Client: What is the target?

Consultant: It is a protein from the Patescibacteria group that contains a small heat shock protein (SHSP) domain. The site combines a helix near its N-terminus with several strands and their adjoining loops.

Client: These are the sequences, with a 67-residue minibinder as the starting design.

Target: MILNGDVGRAALARAKEKASGAMEEWQVEHQEGQLAVDVYETKKEVVIVSTMAGADTSHIEVYIHSDLLTIRGRRVMPVDADEIENTFHQECFWGTFSRSIVLPVEVKADLAAAEYVNGVLTVRVPKQRMDAKIPVVIVEE

Starting binder: SMTPAQILREFYQRHKDSPELDTPENVDDLVRIARESGHTEDEVDEIVLVLYLNPHNPGFLAMLARN

Predicted starting complex, target first:
């Protein structure tokens, strides 16, 4: 069997078109920045936490597609690139980032909520199934 | 039918030894897996987009490698 790549090339081209609407052209090599991400499960929710100091708050996006959660955004360098004469160290990540996370259980995506506070993104997504404590009514004679 | 994450995991297992995961030839296979699972063309495109956005992200790849 020979995989010639025609279908894949077309699908990748459509993906590139969709991504171009969400990313700036100046982003270096379309490299993904890595986010530090924690994923927790509570009785009622899946909770995703990421520290992302320097994120542009107007460009943070959280998207759920079935059992995938994607976080997209960018970190904006606080120095005007036009004013930089020399760079001696560059160890921070600046630019666009995208991280996808597999949700551990079925969730109610339409009830998800996200907050960005003090450089920390928190996404809470209710679970489709939750354990419940059933009250026991005691009847005494 | 397989969920988007299950489709991406199957794709990853088939191609994890490839020098580049997201070549056109490999994505032929991703599209086939998604179509055979009964996803619409729009859903297939969304699955491909997830790969396109994250092809070298270590956290994403680690999630695909887990069972």
């Amino acid at each position: 069997m020979i995989l010639n790549g025609d279908v894949g090339r077309a699908a990748l081209a459509r993906a590139k078109e969709k991504a171009s609407g969400a990313m700036e052209e100046w982003q270096v090599e379309h490299q993904e920045g890595q986010l530090a991400v924690d994923v927790y499960e509570t009785k009622k929710e899946v909770v995703i936490v990421s520290t992302m100091a320097g994120a542009d708050t107007s460009h943070i996006e959280v998207y759920i597609h079935s059992d995938l959660l994607t976080i997209r955004g960018r970190r904006v360098m606080p120095v005007d690139a036009d004013e930089i004469e020399n760079t001696f160290h560059q160890e921070c990540f600046w630019g666009t980032f995208s991280r996808s996370i597999v949700l551990p259980v079925e969730v109610k995506a339409d009830l998800a909520a996200a907050e960005y506070v003090n450089g920390v993104l928190t996404v809470r997504v209710p679970k489709q199934r939750m354990d419940a404590k059933i009250p026991v009514v005691i009847v005494e004679e | 039918s397989m969920t988007p994450a299950q489709i991406l995991r199957e794709f990853y297992q088939r191609h994890k030894d490839s020098p580049e995961l997201d070549t056109p030839e490999n994505v032929d296979d991703l599209v086939r897996i998604a179509r055979e699972s009964g996803h619409t063309e729009d859903e297939v495109d969304e699955i491909v987009l997830v790969l396109y956005l994250n092809p070298h992200n270590p956290g994403f790849l680690a999630m695909l490698a887990r069972n």

Consultant: Every structure here is computed, and each effect reflects how a prediction model rates the interface, so nothing is measured.

Client: The first step is E25L. What does the binder's Glu25 touch?

Consultant: It rests against target Leu3. With leucine, predicted affinity is lower. The pose shifts: Leu25 meets target Met1 and forms backbone hydrogen bonds with Ile2 and Asn4, while binder Pro24 leaves target Gly5, Arg9 and Leu12. Gripping the target's tip seems a poor trade for that seat. The starting sequence remains the working design.

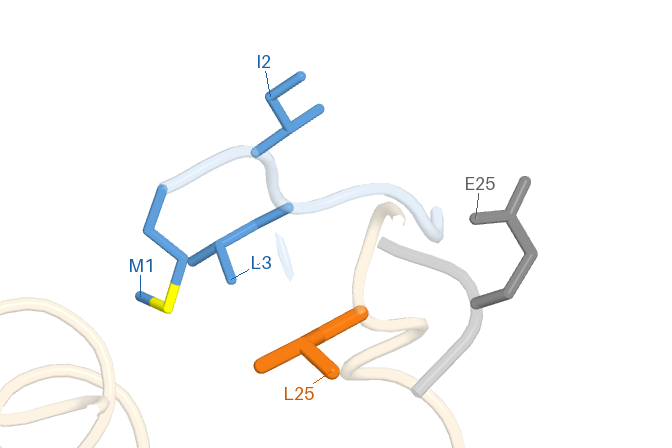
E25L near target Met1, Ile2 and Leu3, with the old binder laid onto the new pose, the old side chain gray, the new one orange and the target blue. Each close-up shows one of several predicted models, with close polar atoms joined by dashes; some don't hold up in repeat predictions, and the text doesn't count them.

Client: What about L8F/E46V/F60K?

Consultant: Binder Leu8 grazes target Leu68, Glu46 lies against His65, and Phe60 against Ser100. This is expected to be a much weaker binder. The model cannot place it reliably, so there are no new contacts to read. Losing an aromatic ring or crowding position 8 could each contribute.

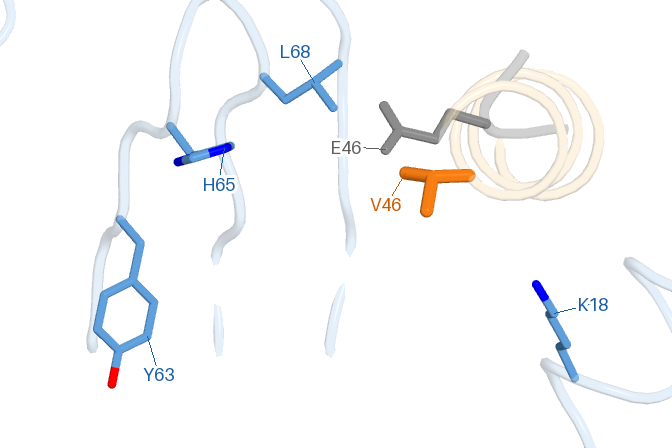
E46V with target Lys18, Tyr63, His65 and Leu68.

Client: And Y52Q/M63I?

Consultant: Binder Tyr52 covers target Ala15, Lys16 and Ala19, and Met63 meets Ile101 and Val102. Predicted affinity is lower, and the placement is uncertain. Glutamine may cover the small alanines less well than a flat ring, but the two mutations cannot be separated.

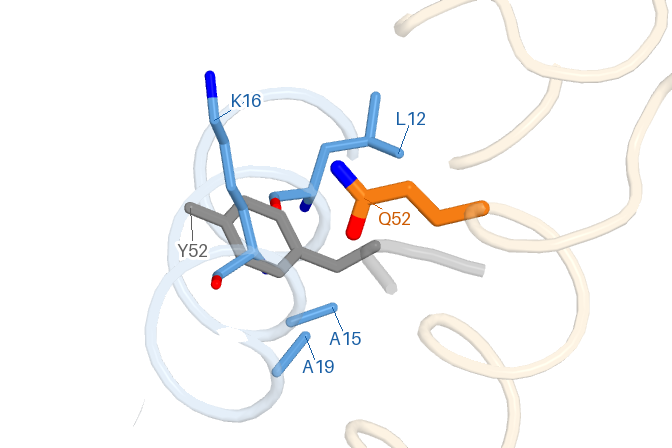
Y52Q with target Leu12, Ala15, Lys16 and Ala19.

Client: How does L49A/F60M fare?

Consultant: Binder Leu49 sits against target Ala15 and Lys18, and Phe60 against Ser100. The pair is predicted to be very harmful, with no dependable pose. Both mutations remove nonpolar bulk, which may weaken the interface or the binder's own core.

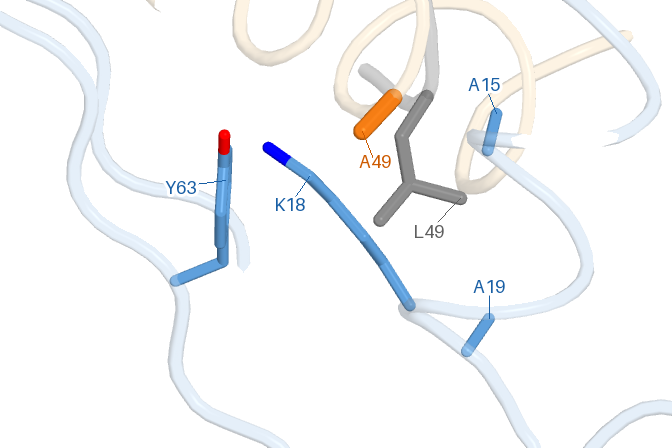
L49A with target Ala15, Lys18, Ala19 and Tyr63.

Client: What happens with D28A/G59A/M63D?

Consultant: Binder Asp28 hydrogen-bonds to the backbone of target Gly5, Val7 and Gly8. Gly59 skims Arg99, and Met63 touches Ile101 and Val102. Predicted affinity is higher, and this becomes the working design. Ala28 leans on target Asn4 and Val7 without those hydrogen bonds, Ala59 still skims Arg99, and Asp63 keeps only Val102. These contacts do not explain the gain.

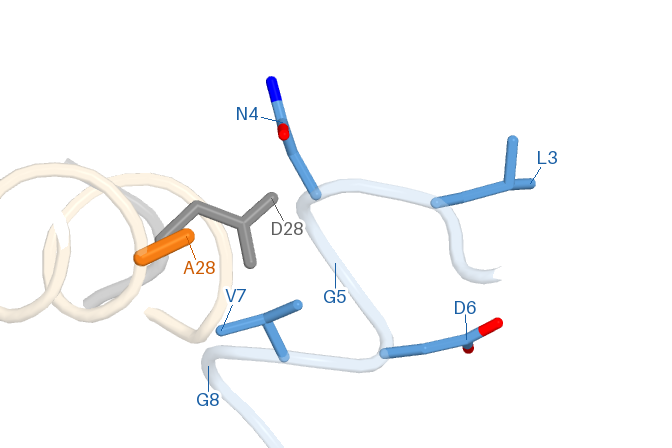
D28A with the target stretch from Leu3 to Gly8.

Client: Then comes A28D, which reverses one of those mutations.

Consultant: Binder Ala28 touches target Asn4 and Val7. Restoring aspartate is predicted to be helpful, and it is carried forward. Asp28 hydrogen-bonds to the backbone of target Asn4, Gly5, Val7 and Gly8, and binder Val48 regains target Leu12. A helix begins here, and its exposed backbone NH groups probably welcome a carboxylate as a cap. The previous gain therefore appears to come from G59A, M63D or both.

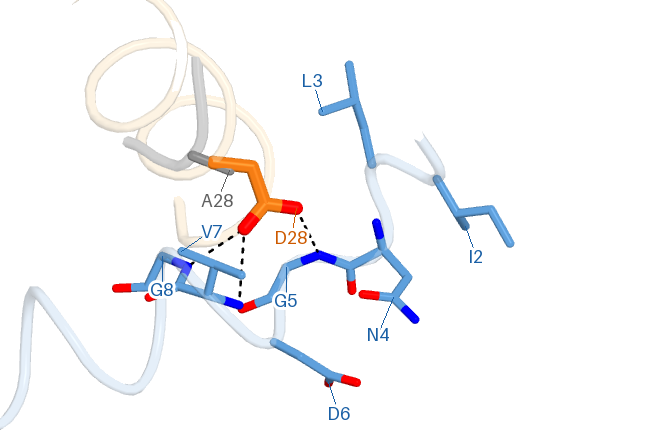
A28D with the target stretch from Ile2 to Gly8.

Client: What does A5Q/L53E/N54L do?

Consultant: Binder Ala5 touches target Leu68 and Val102, and its backbone hydrogen-bonds to Asp67. Leu53 lightly brushes Ala19, Thr70, Arg72 and Ser98, while Asn54 hydrogen-bonds to Ser100. Predicted affinity is far lower, and no trustworthy pose emerges. Leucine cannot make asparagine's side-chain hydrogen bonds, which is one possible cause among the three.

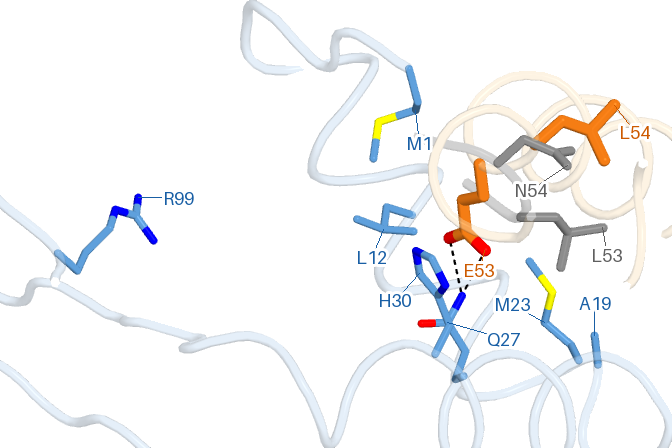
L53E/N54L with target residues including Ala19, Met23, Gln27 and Arg99.

Client: And P4R/A5N, in the binder's first helix?

Consultant: Binder Pro4 nestles against target His65, Ser66 and Leu68, with Ala5 beside Asp67, Leu68 and Val102. A much weaker binder is expected, and its position is unresolved. This end of the helix approaches the target closely, so larger polar side chains may not fit.

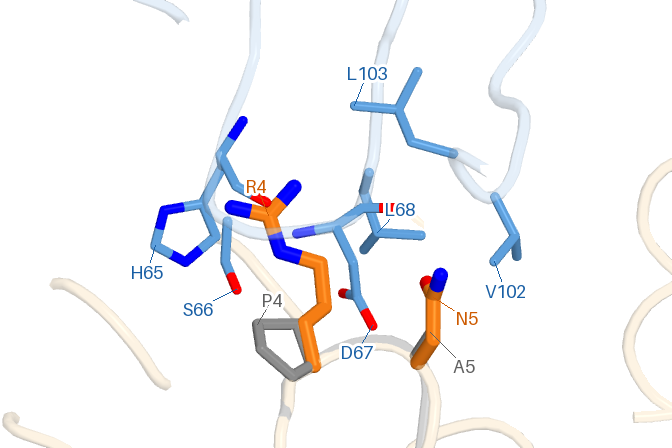
P4R/A5N laid onto the earlier design's pose, with target His65, Ser66, Asp67, Leu68 and Val102.

Client: What about two aromatics, P24W/D63F?

Consultant: Binder Pro24 sits against target Gly5, Arg9 and Leu12, and Asp63 against Val102. Predicted affinity is much lower, with no reliable arrangement to inspect. Tryptophan may be too large for proline's place, though the phenylalanine could also be responsible.

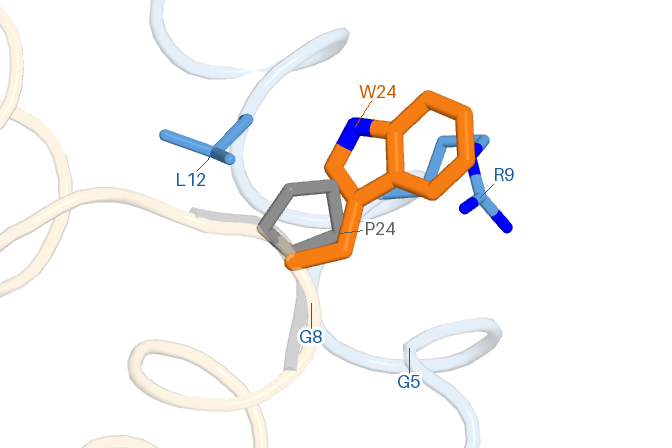
P24W laid onto the earlier design's pose, with target Gly5, Gly8, Arg9 and Leu12.

Client: Next is L8I/E25L/V27A.

Consultant: Binder Leu8 contacts target Leu68, Glu25 now just grazes Leu3, Asn4 and Gly5, and Val27 meets Gly8 and Leu12. The combination is predicted to be very harmful. The pose shifts, Ile8 has no lasting contact, and Leu25 and Ala27 form backbone hydrogen bonds with target Ile2. Binder Pro24 again loses its seat, as with E25L alone, so Leu25 may drive the shift while the other mutations add to the cost.

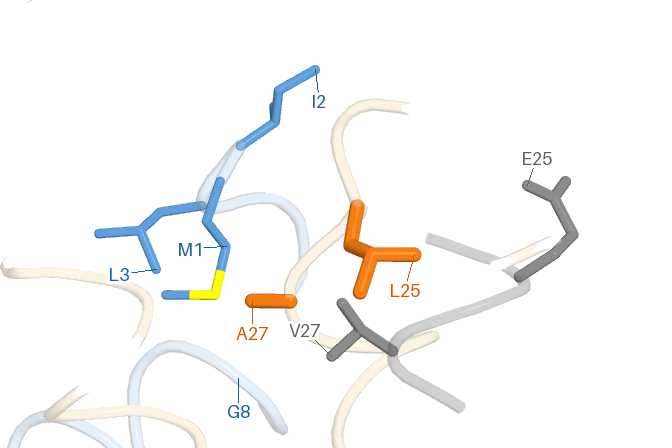
V27A and E25L with target Met1, Ile2, Leu3 and Gly8, the old binder laid onto the new pose.

Client: How about R32M/L49I/V50S?

Consultant: Binder Arg32 brushes target Met1, Leu49 meets Ala15 and Lys18, and Val50 meets Leu68. Predicted affinity is far lower. Met32 settles against Met1, and Ile49 and Ser50 keep the same partners. However, binder Glu46 moves from target His65 to Tyr63 and Arg72, Val48 loses Leu12, and Asn54 loses its bond to the Ser100 backbone. Altered shape and polarity may unsettle the binder's third helix.

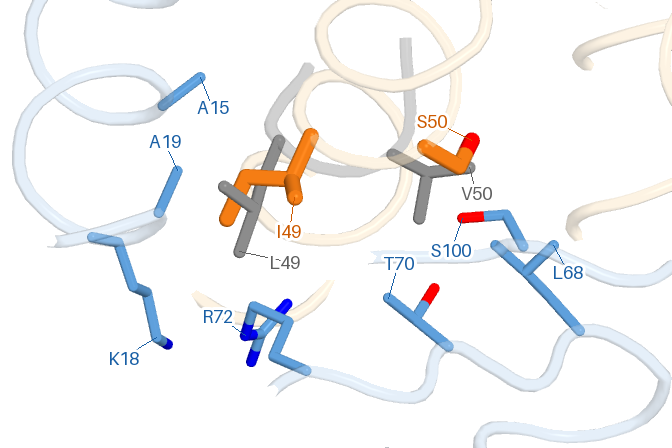
L49I/V50S with target residues including Ala15, Lys18, Ala19 and Leu68.

Client: What does V27L do by itself?

Consultant: Binder Val27 fits against target Gly8 and Leu12. With leucine, a weaker binder is expected. Leu27 keeps only Gly8, binder Pro24 also loses Leu12, and Glu46 loses target Lys18 and His65. The longer side chain probably disturbs a close fit between helices.

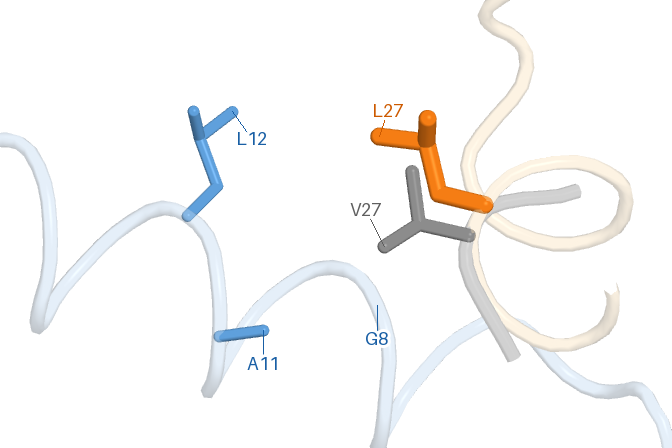
V27L with target Gly8, Ala11 and Leu12.

Client: And N54F/A59L?

Consultant: Binder Asn54 hydrogen-bonds to target Ser100, including its backbone, and Ala59 skims Arg99. The pair is predicted to be very harmful. Phe54 lies along target Ser98, Arg99 and Ser100 without hydrogen bonds, and Leu59 has no persistent partner. As with N54L, a nonpolar replacement may leave the strand's polar groups unsatisfied, though neither mutation appears alone.

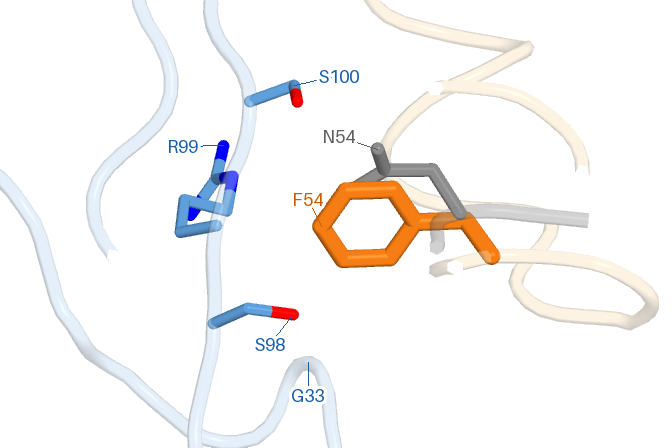
N54F with target Gly33, Ser98, Arg99 and Ser100.

Client: What comes of R32K/D63N/L64Y?

Consultant: Binder Arg32 grazes target Met1, Asp63 touches Val102, and Leu64 only just reaches Val102. Predicted affinity is lower. Lys32 meets Met1, and Tyr64 hydrogen-bonds to the Val102 backbone and touches Pro104. But Asn63 loses steady contact, and binder Asn54 loses its bond to the Ser100 backbone. Those losses may outweigh the additions.

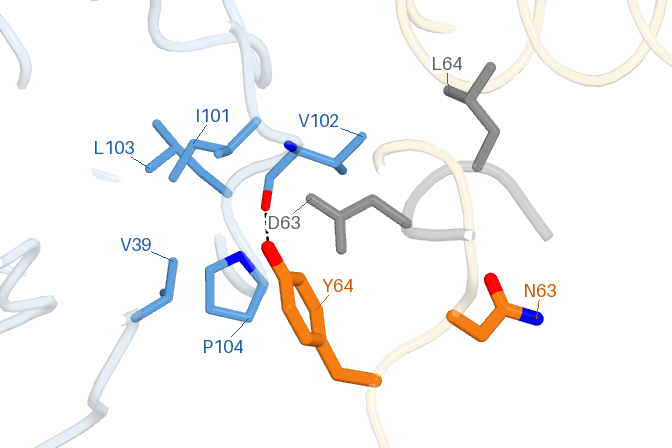
L64Y and D63N with target Val39 and Ile101 to Pro104, the old binder laid onto the new pose.

Client: What about R35A/E46S/L53F?

Consultant: Binder Arg35 skims target Val7, Glu46 forms a salt bridge with Lys18 and touches His65, and Leu53 brushes Ala19, Thr70, Arg72 and Ser98. This is expected to be a weaker binder. Ala35 has no steady contact, Ser46 hydrogen-bonds to Lys18, and Phe53 presses against Ala19, Tyr63 and Arg72. Binder Leu49 also loses Lys18, so a looser hold on that lysine is one plausible cost.

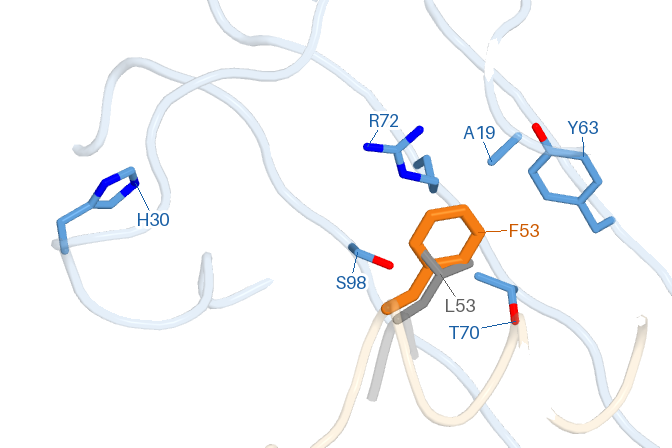
L53F with target residues including Ala19, Tyr63, Thr70 and Arg72.

Client: Does D28N change anything?

Consultant: Binder Asp28 bonds to the backbone of target Asn4, Gly5, Val7 and Gly8. The amide is predicted to be harmful. Asn28 retains only the bond to Asn4, and binder Pro24 loses target Gly5. Since asparagine is nearly the same size, and alanine also trails aspartate, the charged group with its two accepting oxygens is probably what suits this helix end.

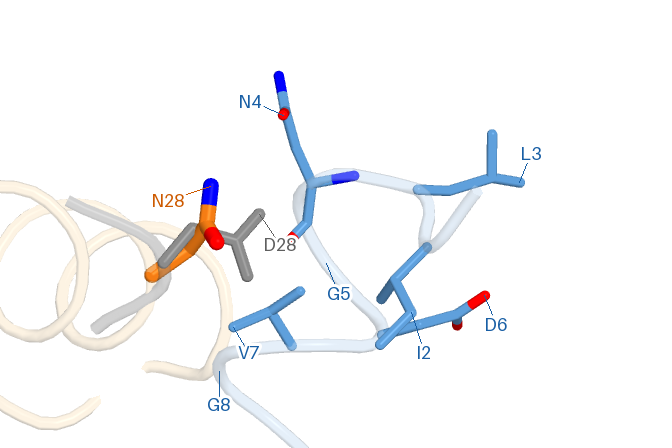
D28N with the target stretch from Ile2 to Gly8.

Client: And V31W/L53M/N57S?

Consultant: Binder Val31 touches target Val7, Leu53 has its light contacts around Thr70 and Arg72, and Asn57 grazes Arg99. Predicted affinity is lower. Trp31 spans target Val7 and Ala11, Met53 reaches Trp26, Thr70 and Arg72, and Ser57 loses steady contact. The interface mostly gains contacts, so they offer little explanation.

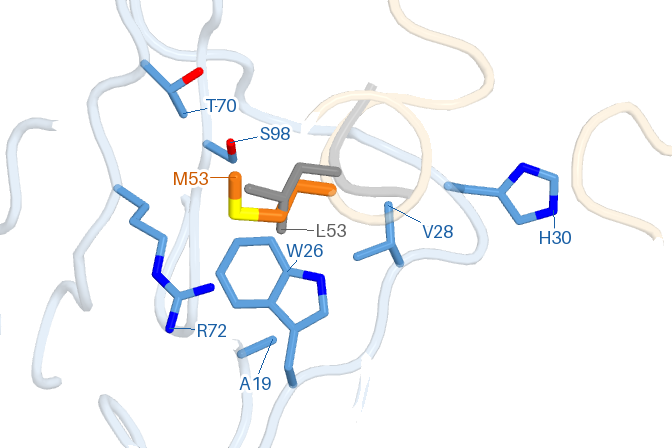
L53M with target residues including Trp26, Thr70 and Arg72.

Client: How does H56N/A59G fare?

Consultant: Binder His56 has no stable partner on the target, and Ala59 skims Arg99. A stronger binder is expected, and this becomes the working design. Asn56 brushes target Gln34, neighbouring Asn57 now rests against Gln34, and Gly59 still skims Arg99. Binder Asp28 loses its bond to Asn4. The binder's loop may sit more comfortably, but neither mutation can take the credit alone.

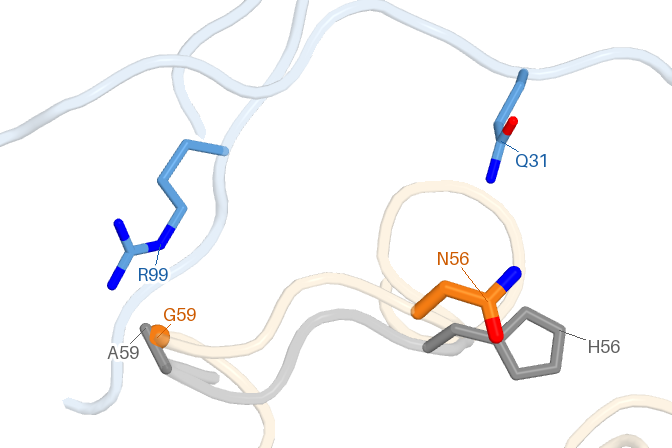
H56N/A59G with target Gln31 and Arg99.

Client: What about D45W/G59Y?

Consultant: Binder Asp45 forms a salt bridge with target Arg14, and Gly59 lightly touches Arg99. Predicted affinity is much lower. Trp45 lies against Ala11 and Arg14 without the charge pairing, and Tyr59 still only grazes Arg99. Binder Leu8, Val48 and Leu49 lose target Leu68, Leu12 and Lys18, respectively. The lost salt bridge and added bulk may both contribute.

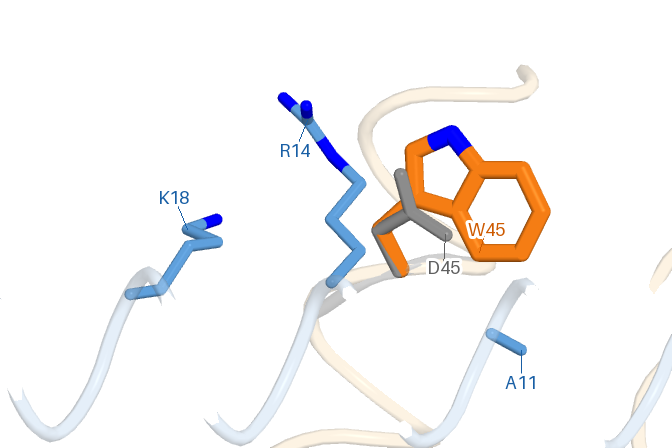
D45W with target Ala11, Arg14 and Lys18.

Client: Which design comes out best overall?

Consultant: The one from the H56N/A59G step. With positions 28 and 59 restored, it differs from the start only by H56N/M63D. Its predicted affinity is far higher, and the model is confident in its interface, where binder Asp63 now hydrogen-bonds to the backbone of target Val102.

Final binder: SMTPAQILREFYQRHKDSPELDTPENVDDLVRIARESGHTEDEVDEIVLVLYLNPNNPGFLADLARN

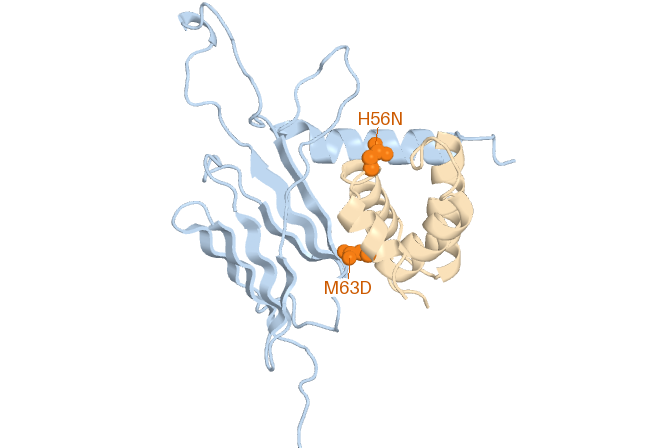
The whole final complex, with the target pale blue, the binder pale orange and the side chains that differ from the start as orange spheres.

Client: So what does this target want from a binder?

Consultant: Along the target's helix, the predictions favor Asp28 as a cap for the exposed backbone and compact Pro24 and Val27 against Leu12. They also favor keeping the binder's Val48, Leu49 and Tyr52 over the nonpolar face from Ala11 to Ala19, with acidic Asp45 and Glu46 paired to target Arg14 and Lys18.

On the strands and loops, they favor the binder's small Pro4 and Ala5 near target Asp67, nonpolar Leu8 and Val50 against Leu68, and Phe60 beside Ser100. Polar side chains complete this side: binder Asn54 bonds to target Ser100 and Asp63 to Val102, with Asn56 and Asn57 near Gln34.

They disfavor leucine at binder positions 25 and 27 and neutral replacements for Asp28, the clearest lessons because those mutations appear alone. The grouped mutations also argue against making position 54 nonpolar, removing the acids that face the target's helix, or adding bulky rings simply to gain contact.